# Nanobody design against an Actinoplanes rishiriensis tail assembly chaperone

The target was a tail assembly chaperone from Actinoplanes rishiriensis, possibly just one domain of it. The site was a mostly helical surface of hydrophobic and polar side chains.

Target sequence: MPSFSLDDIRCAAEAKYGSTDIDLGSRIVKLLNPLRLPKTRRLALVAVQEKLNTEGADQEALLSEALTLVAESSPAAKALMSAVGDDLAVLVEIFARYSEGTQAGEASPSAG

Starting nanobody: QVQLVESGGGLVQAGGSLRLSCAASGATLSIVIMTWFRQAPGKEREFVAAVQWNGDPTTYLPSVKGRFTISRDNAKNTVYLQMSSLKPEDTAVYYCGGILYDKGQPPELYFYWGQGTQVTVSS

Here is the predicted structure of the unmutated complex.
């Protein structure tokens, strides 16, 4: 009967649900797959997604909050958002790379 | 299923104009941001323009600012890129991209890409 060590299971999860790494030069910030987030952050991310199309929503701020919630730690989130500043092009590119990583191996939705 | 379909590419002489279109389709779309990117042969993809669906912040690659205008038609779920004063350096495949989802599904934010449309600017 095969048995699986917890360490082997963790390695398999990391390989399958890997992070998206953003190199700021001074450090690397890991954006975690939603399945690797603690429950409280997963629930917060769902709440952000539900707010995005409410009347009067600040969509750029909500997308920034979503990236903050998927960052590996609060210091990493702070470093990332400081590096992005108010540059929408950078924000969008990070989100695109993150979305591609969470859909690993999936080409069809991006092809349209 | 969310799909993005570009059109309007082609061959144009330097100094000329083209208008690209990108239509988003899905049952009950919720569009957050629509963008244009481009990729020239042998180069990395680069951001060109974005528009937030709730209105006004538009953002442009500095080299196209003043020459390109991104706009939207909410009734048609369509984003446009009006390109003028085109230069050979603008030659690339132009991709529509965006953050959007179908409201009839569980909330899930993805960035979607179109297939691209070729723009060739001859000198």
């Amino acid at each position: 009967m095969p048995s699986f060590s917890l360490d082997d299971i963790r390695c398999a999860a990391e390989a399958k649900y890997g992070s998206t790494d953003i190199d700021l030069g001074s450090r690397i910030v890991k954006l975690l797959n939603p399945l690797r987030l603690p429950k409280t952050r997963r629930l917060a991310l769902v709440a952000v997604q539900e707010k995005l199309n409410t009347e009067g929503a600040d969509q750029e701020a909500l997308l920034s909050e979503a990236l903050t919630l998927v960052a590996e730690s609060s210091p990493a989130a702070k470093a990332l958002m400081s590096a992005v500043g108010d540059d929408l092009a950078v924000l969008v590119e990070i989100f695109a790379r993150y979305s591609e990583g969470t859909q690993a191996g999936e080409a069809s939705p991006s092809a349209g | 299923q969310v799909q993005l379909v570009e059109s309007g590419g082609g061959l144009v002489q330097a100094g000329g104009s083209l208008r690209l279109s990108c239509a988003a389709s899905g049952a009950t779309l919720s569009i957050v941001i629509m963008t244009w990117f481009r990729q020239a042969p042998g180069k990395e993809r680069e951001f060109v323009a974005a528009v937030q669906w709730n209105g006004d912040p538009t953002t442009y690659l500095p080299s196209v600012k003043g020459r390109f205008t991104i706009s939207r038609d909410n009734a048609k779920n369509t984003v446009y890129l009006q390109m003028s004063s085109l230069k050979p350096e603008d030659t690339a495949v132009y991709y529509c991209g965006g953050i959007l989802y179908d409201k009839g599904q569980p909330p899930e934010l993805y960035f979607y890409w179109g297939q691209g449309t070729q723009v060739t600017v001859s000198s």

Target residues L52, L63, L88, V92 and F95 offered nonpolar surface, while Q49, N53, Q59, E60 and S99 offered hydrogen-bonding groups. All structures and effects on binding here came from computation, not experiment. Numbering is sequential along each chain rather than by an antibody scheme, and every swap was in the binder.

## 1. A50Q/Y101W/Y110I

In the starting design, A50 (CDR2) grazed target L88, while in CDR3, Y101 hydrogen-bonded to target N53 and Y110 lay against target Q103. The variant was predicted to bind more weakly and was dropped. Q50 met target L88, but W101 only brushed target Q49 and N53, and binder Q52 lost its hydrogen bond to target E60. The two missing bonds may explain the decline.

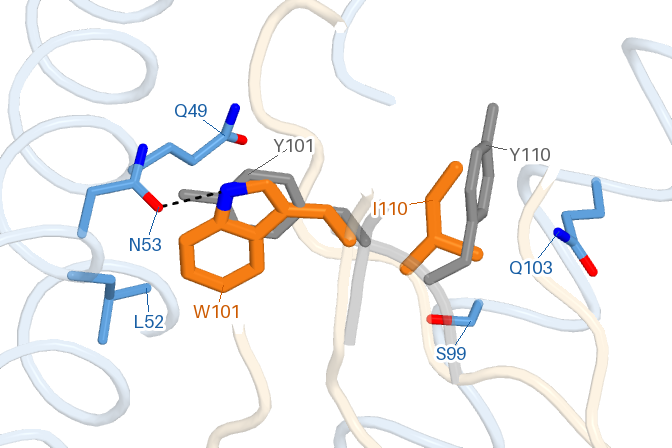
Y101W and Y110I near target Q49, N53 and Q103, with old side chains gray, new ones orange and target residues blue. These views use one predicted model apiece and draw its polar contacts as dashes; the text goes by what most predictions agree on, which may be fewer bonds.

## 2. V32I/I33V/Y110F

In CDR1, V32 contacted target Q59 and L63, and I33 contacted target L63 and V92; Y110 met target Q103. Predicted binding was about unchanged, so the start remained the running best. I32 reached target L52 and F110 met target Q49, while the shorter V33 drew back from its partners. Gains and losses perhaps cancelled.

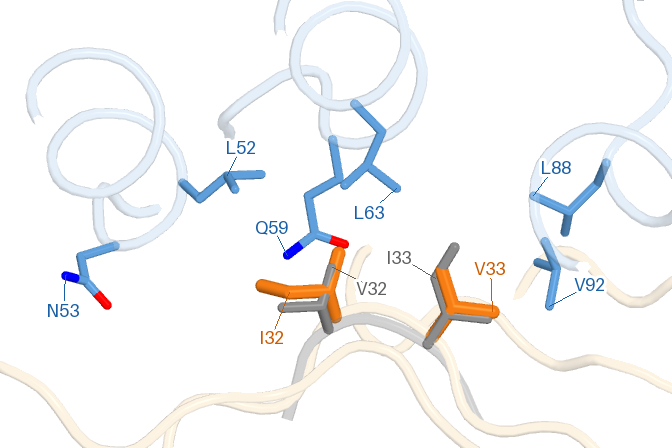
V32I and I33V near target L52, Q59, L63 and V92.

## 3. S30T/I33G/Y101I

S30 (CDR1) and Y101 both hydrogen-bonded to target N53, and I33 covered target L63 and V92. The swaps were computed to be strongly unfavorable and were discarded. No reliable pose emerged. A plausible cause was G33, which removed a hydrophobic side chain and could have loosened the loop.

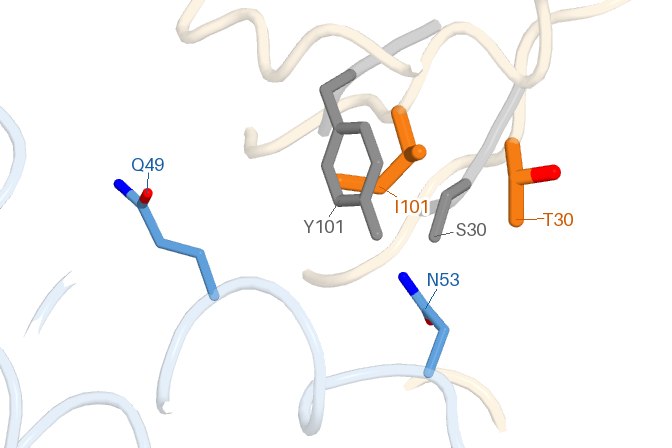
Y101I and S30T overlaid on the earlier pose, beside target Q49 and N53.

## 4. S30T/Y101V/D102T

S30 and Y101 shared target N53 as a hydrogen-bond partner, while D102 (CDR3) had no stable contact. This variant was predicted to bind more tightly and became the running best. T30 kept the bond and added packing, V101 nestled against target Q49, L52 and N53, and the T102 backbone also bonded to target N53. Binder I31 and N54 gained backbone bonds to target Q59. The compact valine may have let the loops settle closer, though no swap was tested alone.

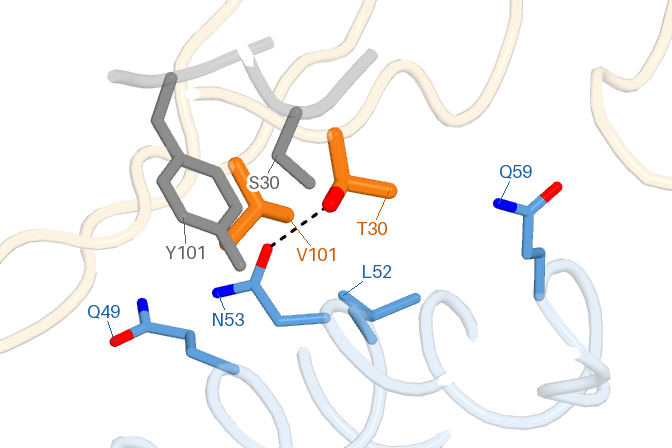
Y101V and S30T with target Q49, L52, N53 and Q59.

## 5. I31P/I33V/E108V

The backbone of I31 (CDR1) bonded to target Q59, I33 rested on target L63 and V92, and E108 (CDR3) skimmed target Q49. The modelled interface deteriorated, and variant 4 stayed. V108 gained contacts with target P34 and Q49, but P31 lost the bond, V33 lost packing, and binder T102 released target N53. Proline's constrained backbone and valine's shorter reach could both have contributed.

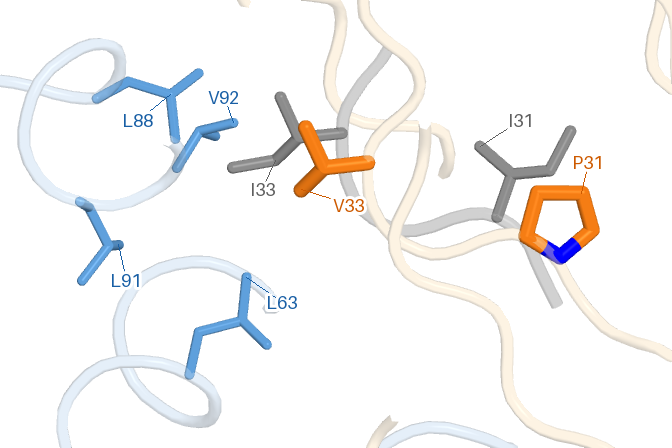
I33V and I31P with target L63, L88 and V92.

## 6. A50S/T102I/Y112F

A50 sat against target L88, the T102 backbone bonded to target N53, and Y112 (CDR3) had no lasting partner. These swaps were predicted to impair binding greatly and were not kept. I102 lost its contact, while S50 and F112 only grazed target L88 and Q103, respectively. Binder V101 also left target N53, so a loosened hold on that asparagine was one likely cost.

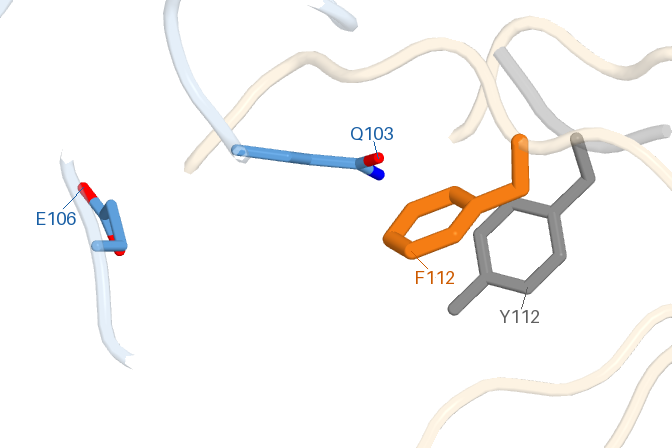
Y112F near target Q103 and E106.

## 7. W53L/I99L/P107Y

W53 (CDR2) brushed target Q59. In CDR3, I99 contacted target L63, V92 and F95, and P107 lay on target V46, Q49 and E50. The variant was predicted to bind much more weakly and was set aside. L99 lost target V92, and Y107 merely skimmed target L45. L53 gained a backbone bond to target Q59, but binder I31 and N54 lost theirs. A bulky tyrosine probably could not reproduce proline's close fit against the helix.

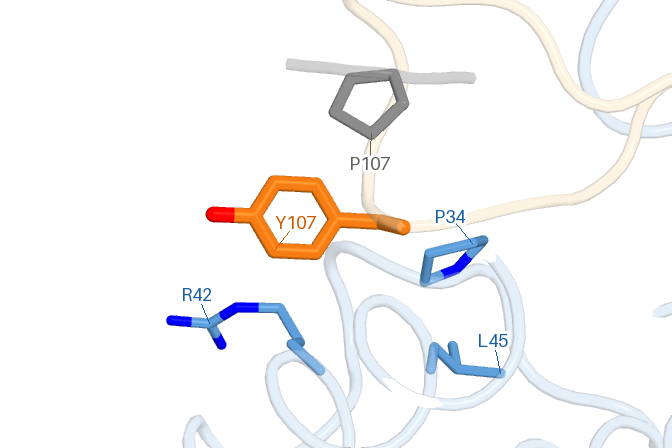
P107Y near target P34, R42 and L45, with the old binder overlaid on the new pose.

## 8. A50L/Q52R/N54D

In CDR2, A50 touched target L88, Q52 bonded to target E60, and N54 bonded to target Q59 and the A57 backbone. The swaps were computed to be roughly neutral, leaving variant 4 in place. L50 still met target L88 and R52 formed a salt bridge with target E60, but D54 kept only packing on target Q59. The charge pair may have offset the lost hydrogen bonds.

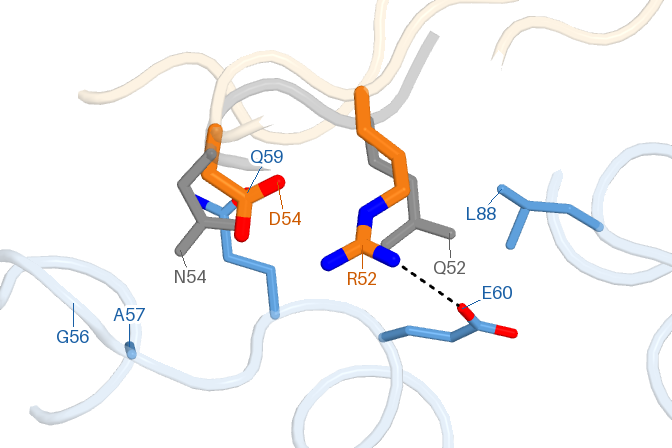
N54D and Q52R with target A57, Q59, E60 and L88.

## 9. Q52K/W53H/F111Y

Q52 bonded to target E60 and W53 grazed target Q59. F111 (CDR3) lay on target V92 and A96, its backbone bonded to target S99. The combination was predicted to diminish binding and was dropped. K52 made a salt bridge to target E60 and H53 met target Q59, but Y111 lost target V92, and binder I31 and N54 lost their hydrogen bonds. Those losses apparently outweighed the salt bridge.

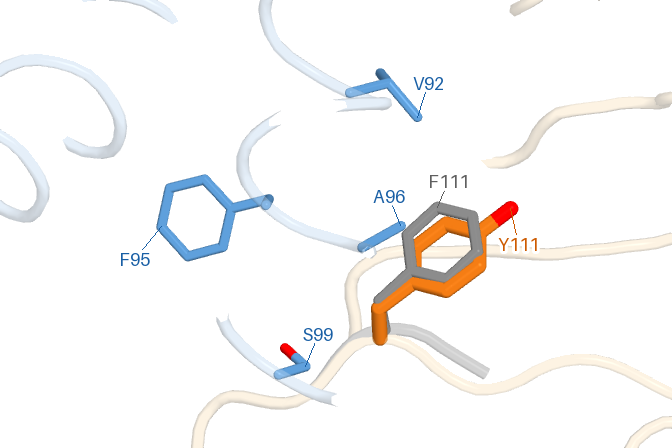
F111Y with target V92, F95, A96 and S99.

## 10. W53L/E108S/Y110L

W53 and E108 lightly touched target Q59 and Q49, respectively, and Y110 leaned on target Q103. The swaps were computed to be unfavorable and were not adopted. S108 and L110 made only glancing contacts. As in variant 7, L53 bonded to target Q59 while binder I31 and N54 ceased to, suggesting that the tryptophan helped position its neighbors.

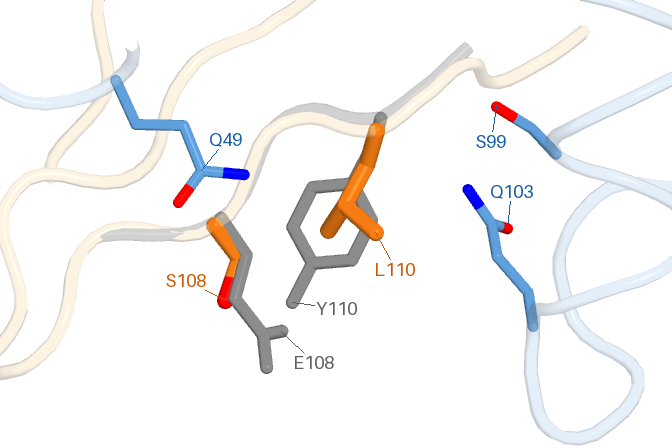
Y110L and E108S near target Q49, S99 and Q103.

## 11. L109R/Y110I/F111W

L109 (CDR3) sat among target Q49, L52, L63 and F95, with Y110 on target Q103 and F111 on target V92 and A96. The modelled interface deteriorated, so variant 4 was retained. I110 and W111 both reached target F95, but R109 left the leucine's site and only brushed target Q103. A charged side chain was probably ill suited to that largely hydrophobic patch.

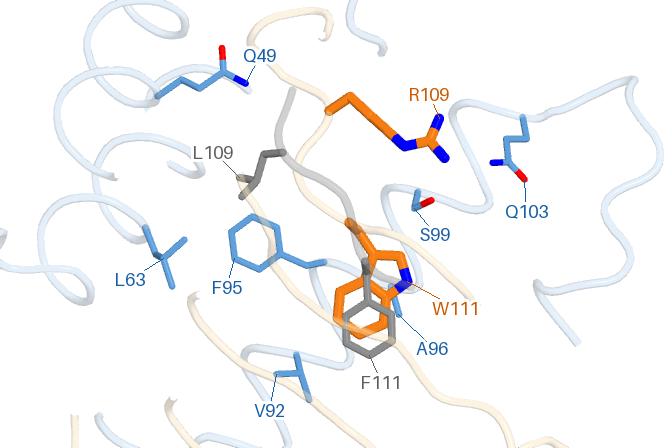
F111W and L109R with target Q49, L63, V92, F95 and Q103.

## 12. V32Q/K103Q/F111Q

V32 contacted target L52, Q59 and L63, K103 (CDR3) skimmed target N53, and F111 covered target V92 and A96. Predicted to bind far more weakly, the variant was discarded. It could not be placed with confidence. Putting polar amides at two hydrophobic contact points was the likely problem.

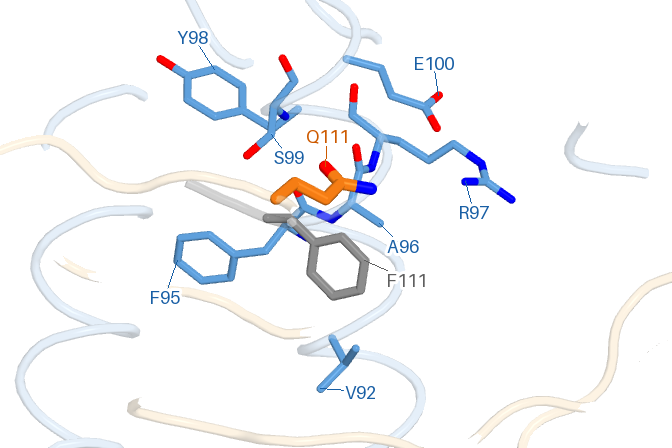
F111Q overlaid on the earlier pose, beside target V92, F95, A96 and S99.

## 13. T30Q/W53Y/V101Y

T30 bonded to target N53, W53 grazed target Q59, and V101 fitted against target Q49, L52 and N53. The swaps were predicted to diminish binding sharply and were not kept. Q30 lost the hydrogen bond, and Y101 retained only target Q49. Y53 bonded to target Q59 in place of binder I31 and N54. The larger residues at 30 and 101 may have undone the close fit of variant 4.

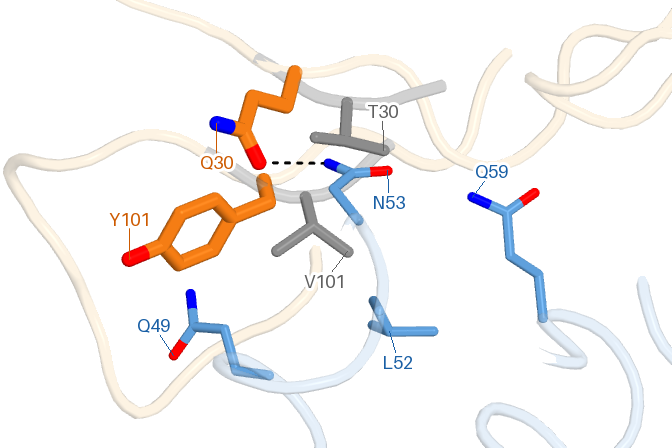
V101Y and T30Q with target Q49, L52, N53 and Q59.

## 14. V101L/Y110N/F111R

V101 touched target Q49, L52 and N53, Y110 met target Q103, and F111 rested on target V92 and A96. This set was computed to be highly unfavorable and was dropped. There was no dependable pose to inspect, but replacing phenylalanine with a charged residue over nonpolar surface was a plausible cause.

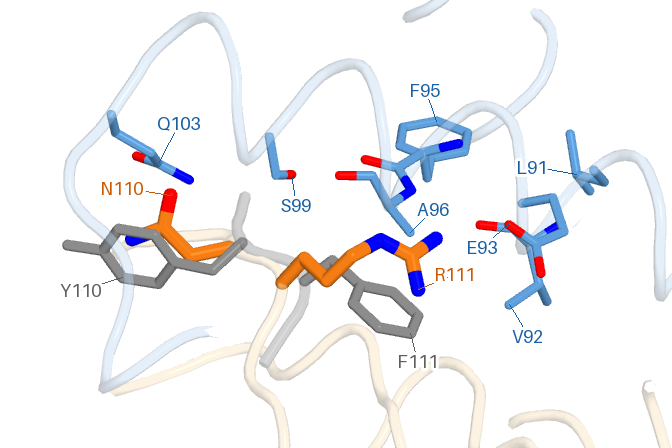
F111R and Y110N overlaid on the earlier pose, near target V92, A96, S99 and Q103.

## 15. T30I/I31H/N54S

T30 bonded to target N53, I31 to target Q59, and N54 to target A57 and Q59. The swaps were predicted to impair binding, and variant 4 stayed. S54 preserved its bonds and added another to target Q59, but I30 and H31 lost theirs, as did binder Q52. Removing the hydroxyl at position 30 may have been part of the cost.

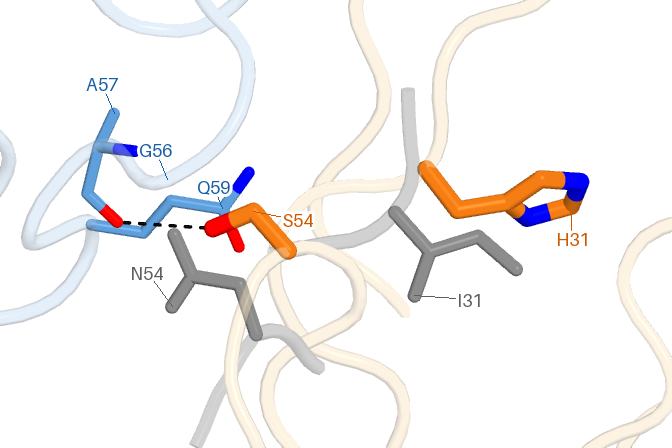
N54S and I31H with target G56, A57 and Q59.

## 16. L29F/V32I/K103R

L29 (CDR1) had no stable contact, V32 met target L52, Q59 and L63, and K103 brushed target N53. The swaps were predicted to boost binding, making this the running best. F29 still lacked a steady partner, I32 kept the valine's contacts, and R103 settled against target N53. Fuller packing may have helped, but the contacts did not wholly explain the gain, since binder I31, Q52 and N54 each lost a hydrogen bond.

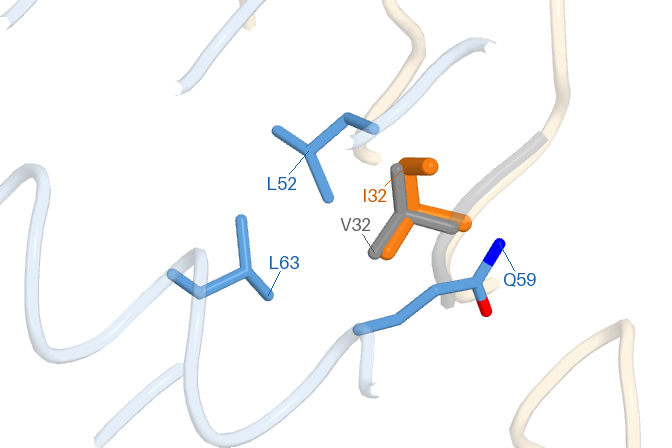
V32I with target L52, Q59 and L63.

## 17. T30S/I31H/W53N

In the running best, T30 bonded to target N53, I31 skimmed target Q59, and W53 had no lasting contact. The variant was predicted to bind more weakly and was set aside. The pose shifted, and S30 lost its bond. Although H31 and the binder's new N53 both formed hydrogen bonds, binder I32 came away from target L52, Q59 and L63. The polar gains seemingly could not replace that packing.

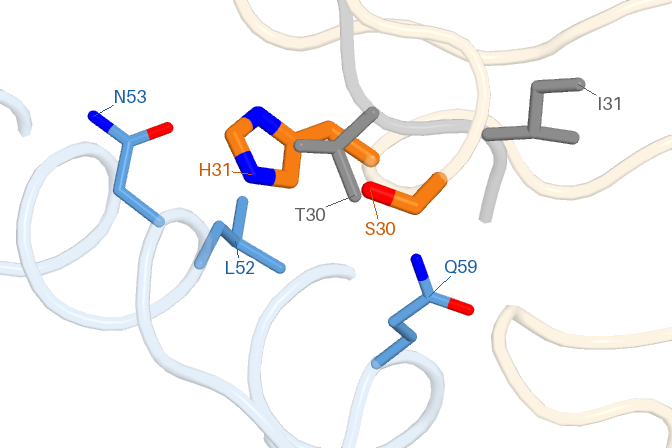
I31H and T30S with target L52, N53 and Q59.

## 18. Q52N/Q105P/Y110N

Q52 grazed target E60 and L88, Q105 (CDR3) had no steady partner, and Y110 brushed target S99 and T102. The modelled interface held about level, and variant 16 was retained. N52 met target L88, N110 bonded to target S99, and P105 remained unengaged. Binder R45 also gained a salt bridge to target E93. The contacts left the lack of benefit unexplained.

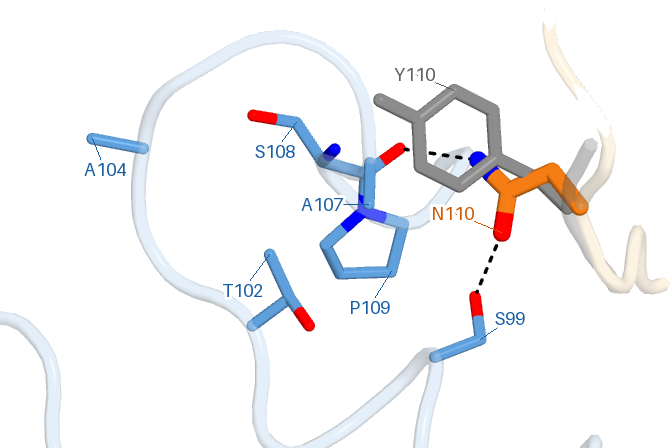
Y110N near target S99, T102 and A104.

## 19. T59V/R103A/F111Y

T59 (CDR2) skimmed target L88 and A89, R103 lay against target N53, and F111 covered target V92 and A96. The swaps were computed to be strongly unfavorable and were discarded. V59 met target L88 and Y111 added target F95, while A103 scarcely reached target N53. Losing the arginine's packing or burying the tyrosine hydroxyl may have hurt, though the contacts did not account for so large a drop.

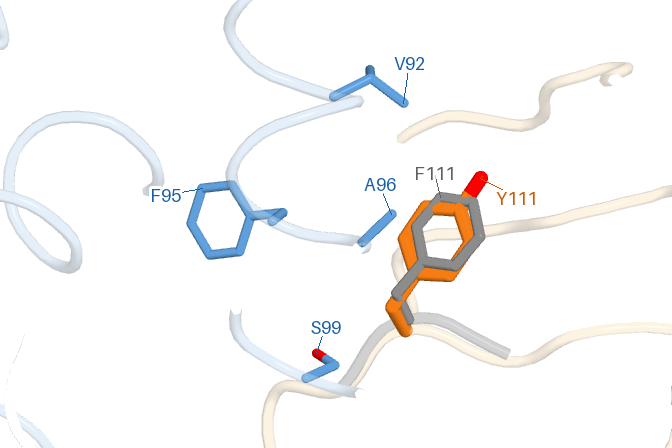
F111Y beside target V92, F95, A96 and S99.

## The final design and what the target favors

Variant 16 was the best overall, carrying L29F/S30T/V32I/Y101V/D102T/K103R. It was predicted to bind far more tightly than the start, and its modelled interface was of moderate confidence.

Final sequence: QVQLVESGGGLVQAGGSLRLSCAASGATFTIIIMTWFRQAPGKEREFVAAVQWNGDPTTYLPSVKGRFTISRDNAKNTVYLQMSSLKPEDTAVYYCGGILVTRGQPPELYFYWGQGTQVTVSS

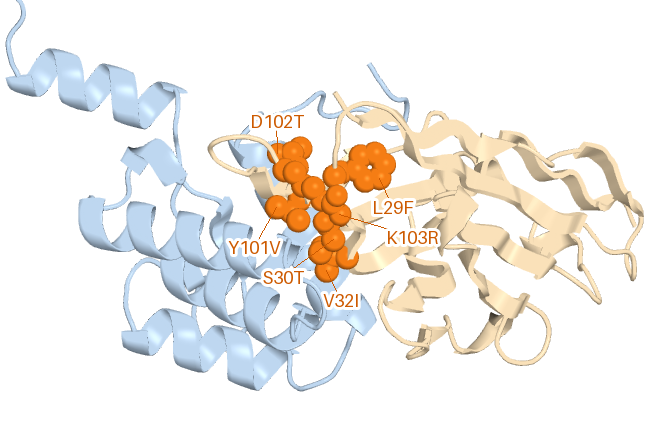
The whole final complex, with the target pale blue, the binder pale orange and side chains that differ from the start as orange spheres.

Because swaps came in groups, preferences at single positions are inferences. The predictions favored a hydrophobic center: binder I32, I33, I99, L109 and F111 over target L52, L63, L88, V92, F95 and A96, with binder P107 against target V46, Q49 and E50. Around target N53, they favored threonine at binder position 30, a compact valine at 101, a backbone hydrogen bond from T102 and arginine at 103. A small polar residue at binder position 54 supplied bonds to target A57 and Q59. The binder's framework residues F37, F47 and W113 also made contacts but were never varied.

The predictions disfavored variants with glycine at binder position 33, polar or charged residues at 32, 109 or 111, or large aromatics at 101 or 107. Every variant that replaced F111 or W53 fared worse, even though W53 made little contact. Added salt bridges and hydrogen bonds did not reliably help, and the designs predicted to bind best kept both the hydrophobic packing and the hold on target N53.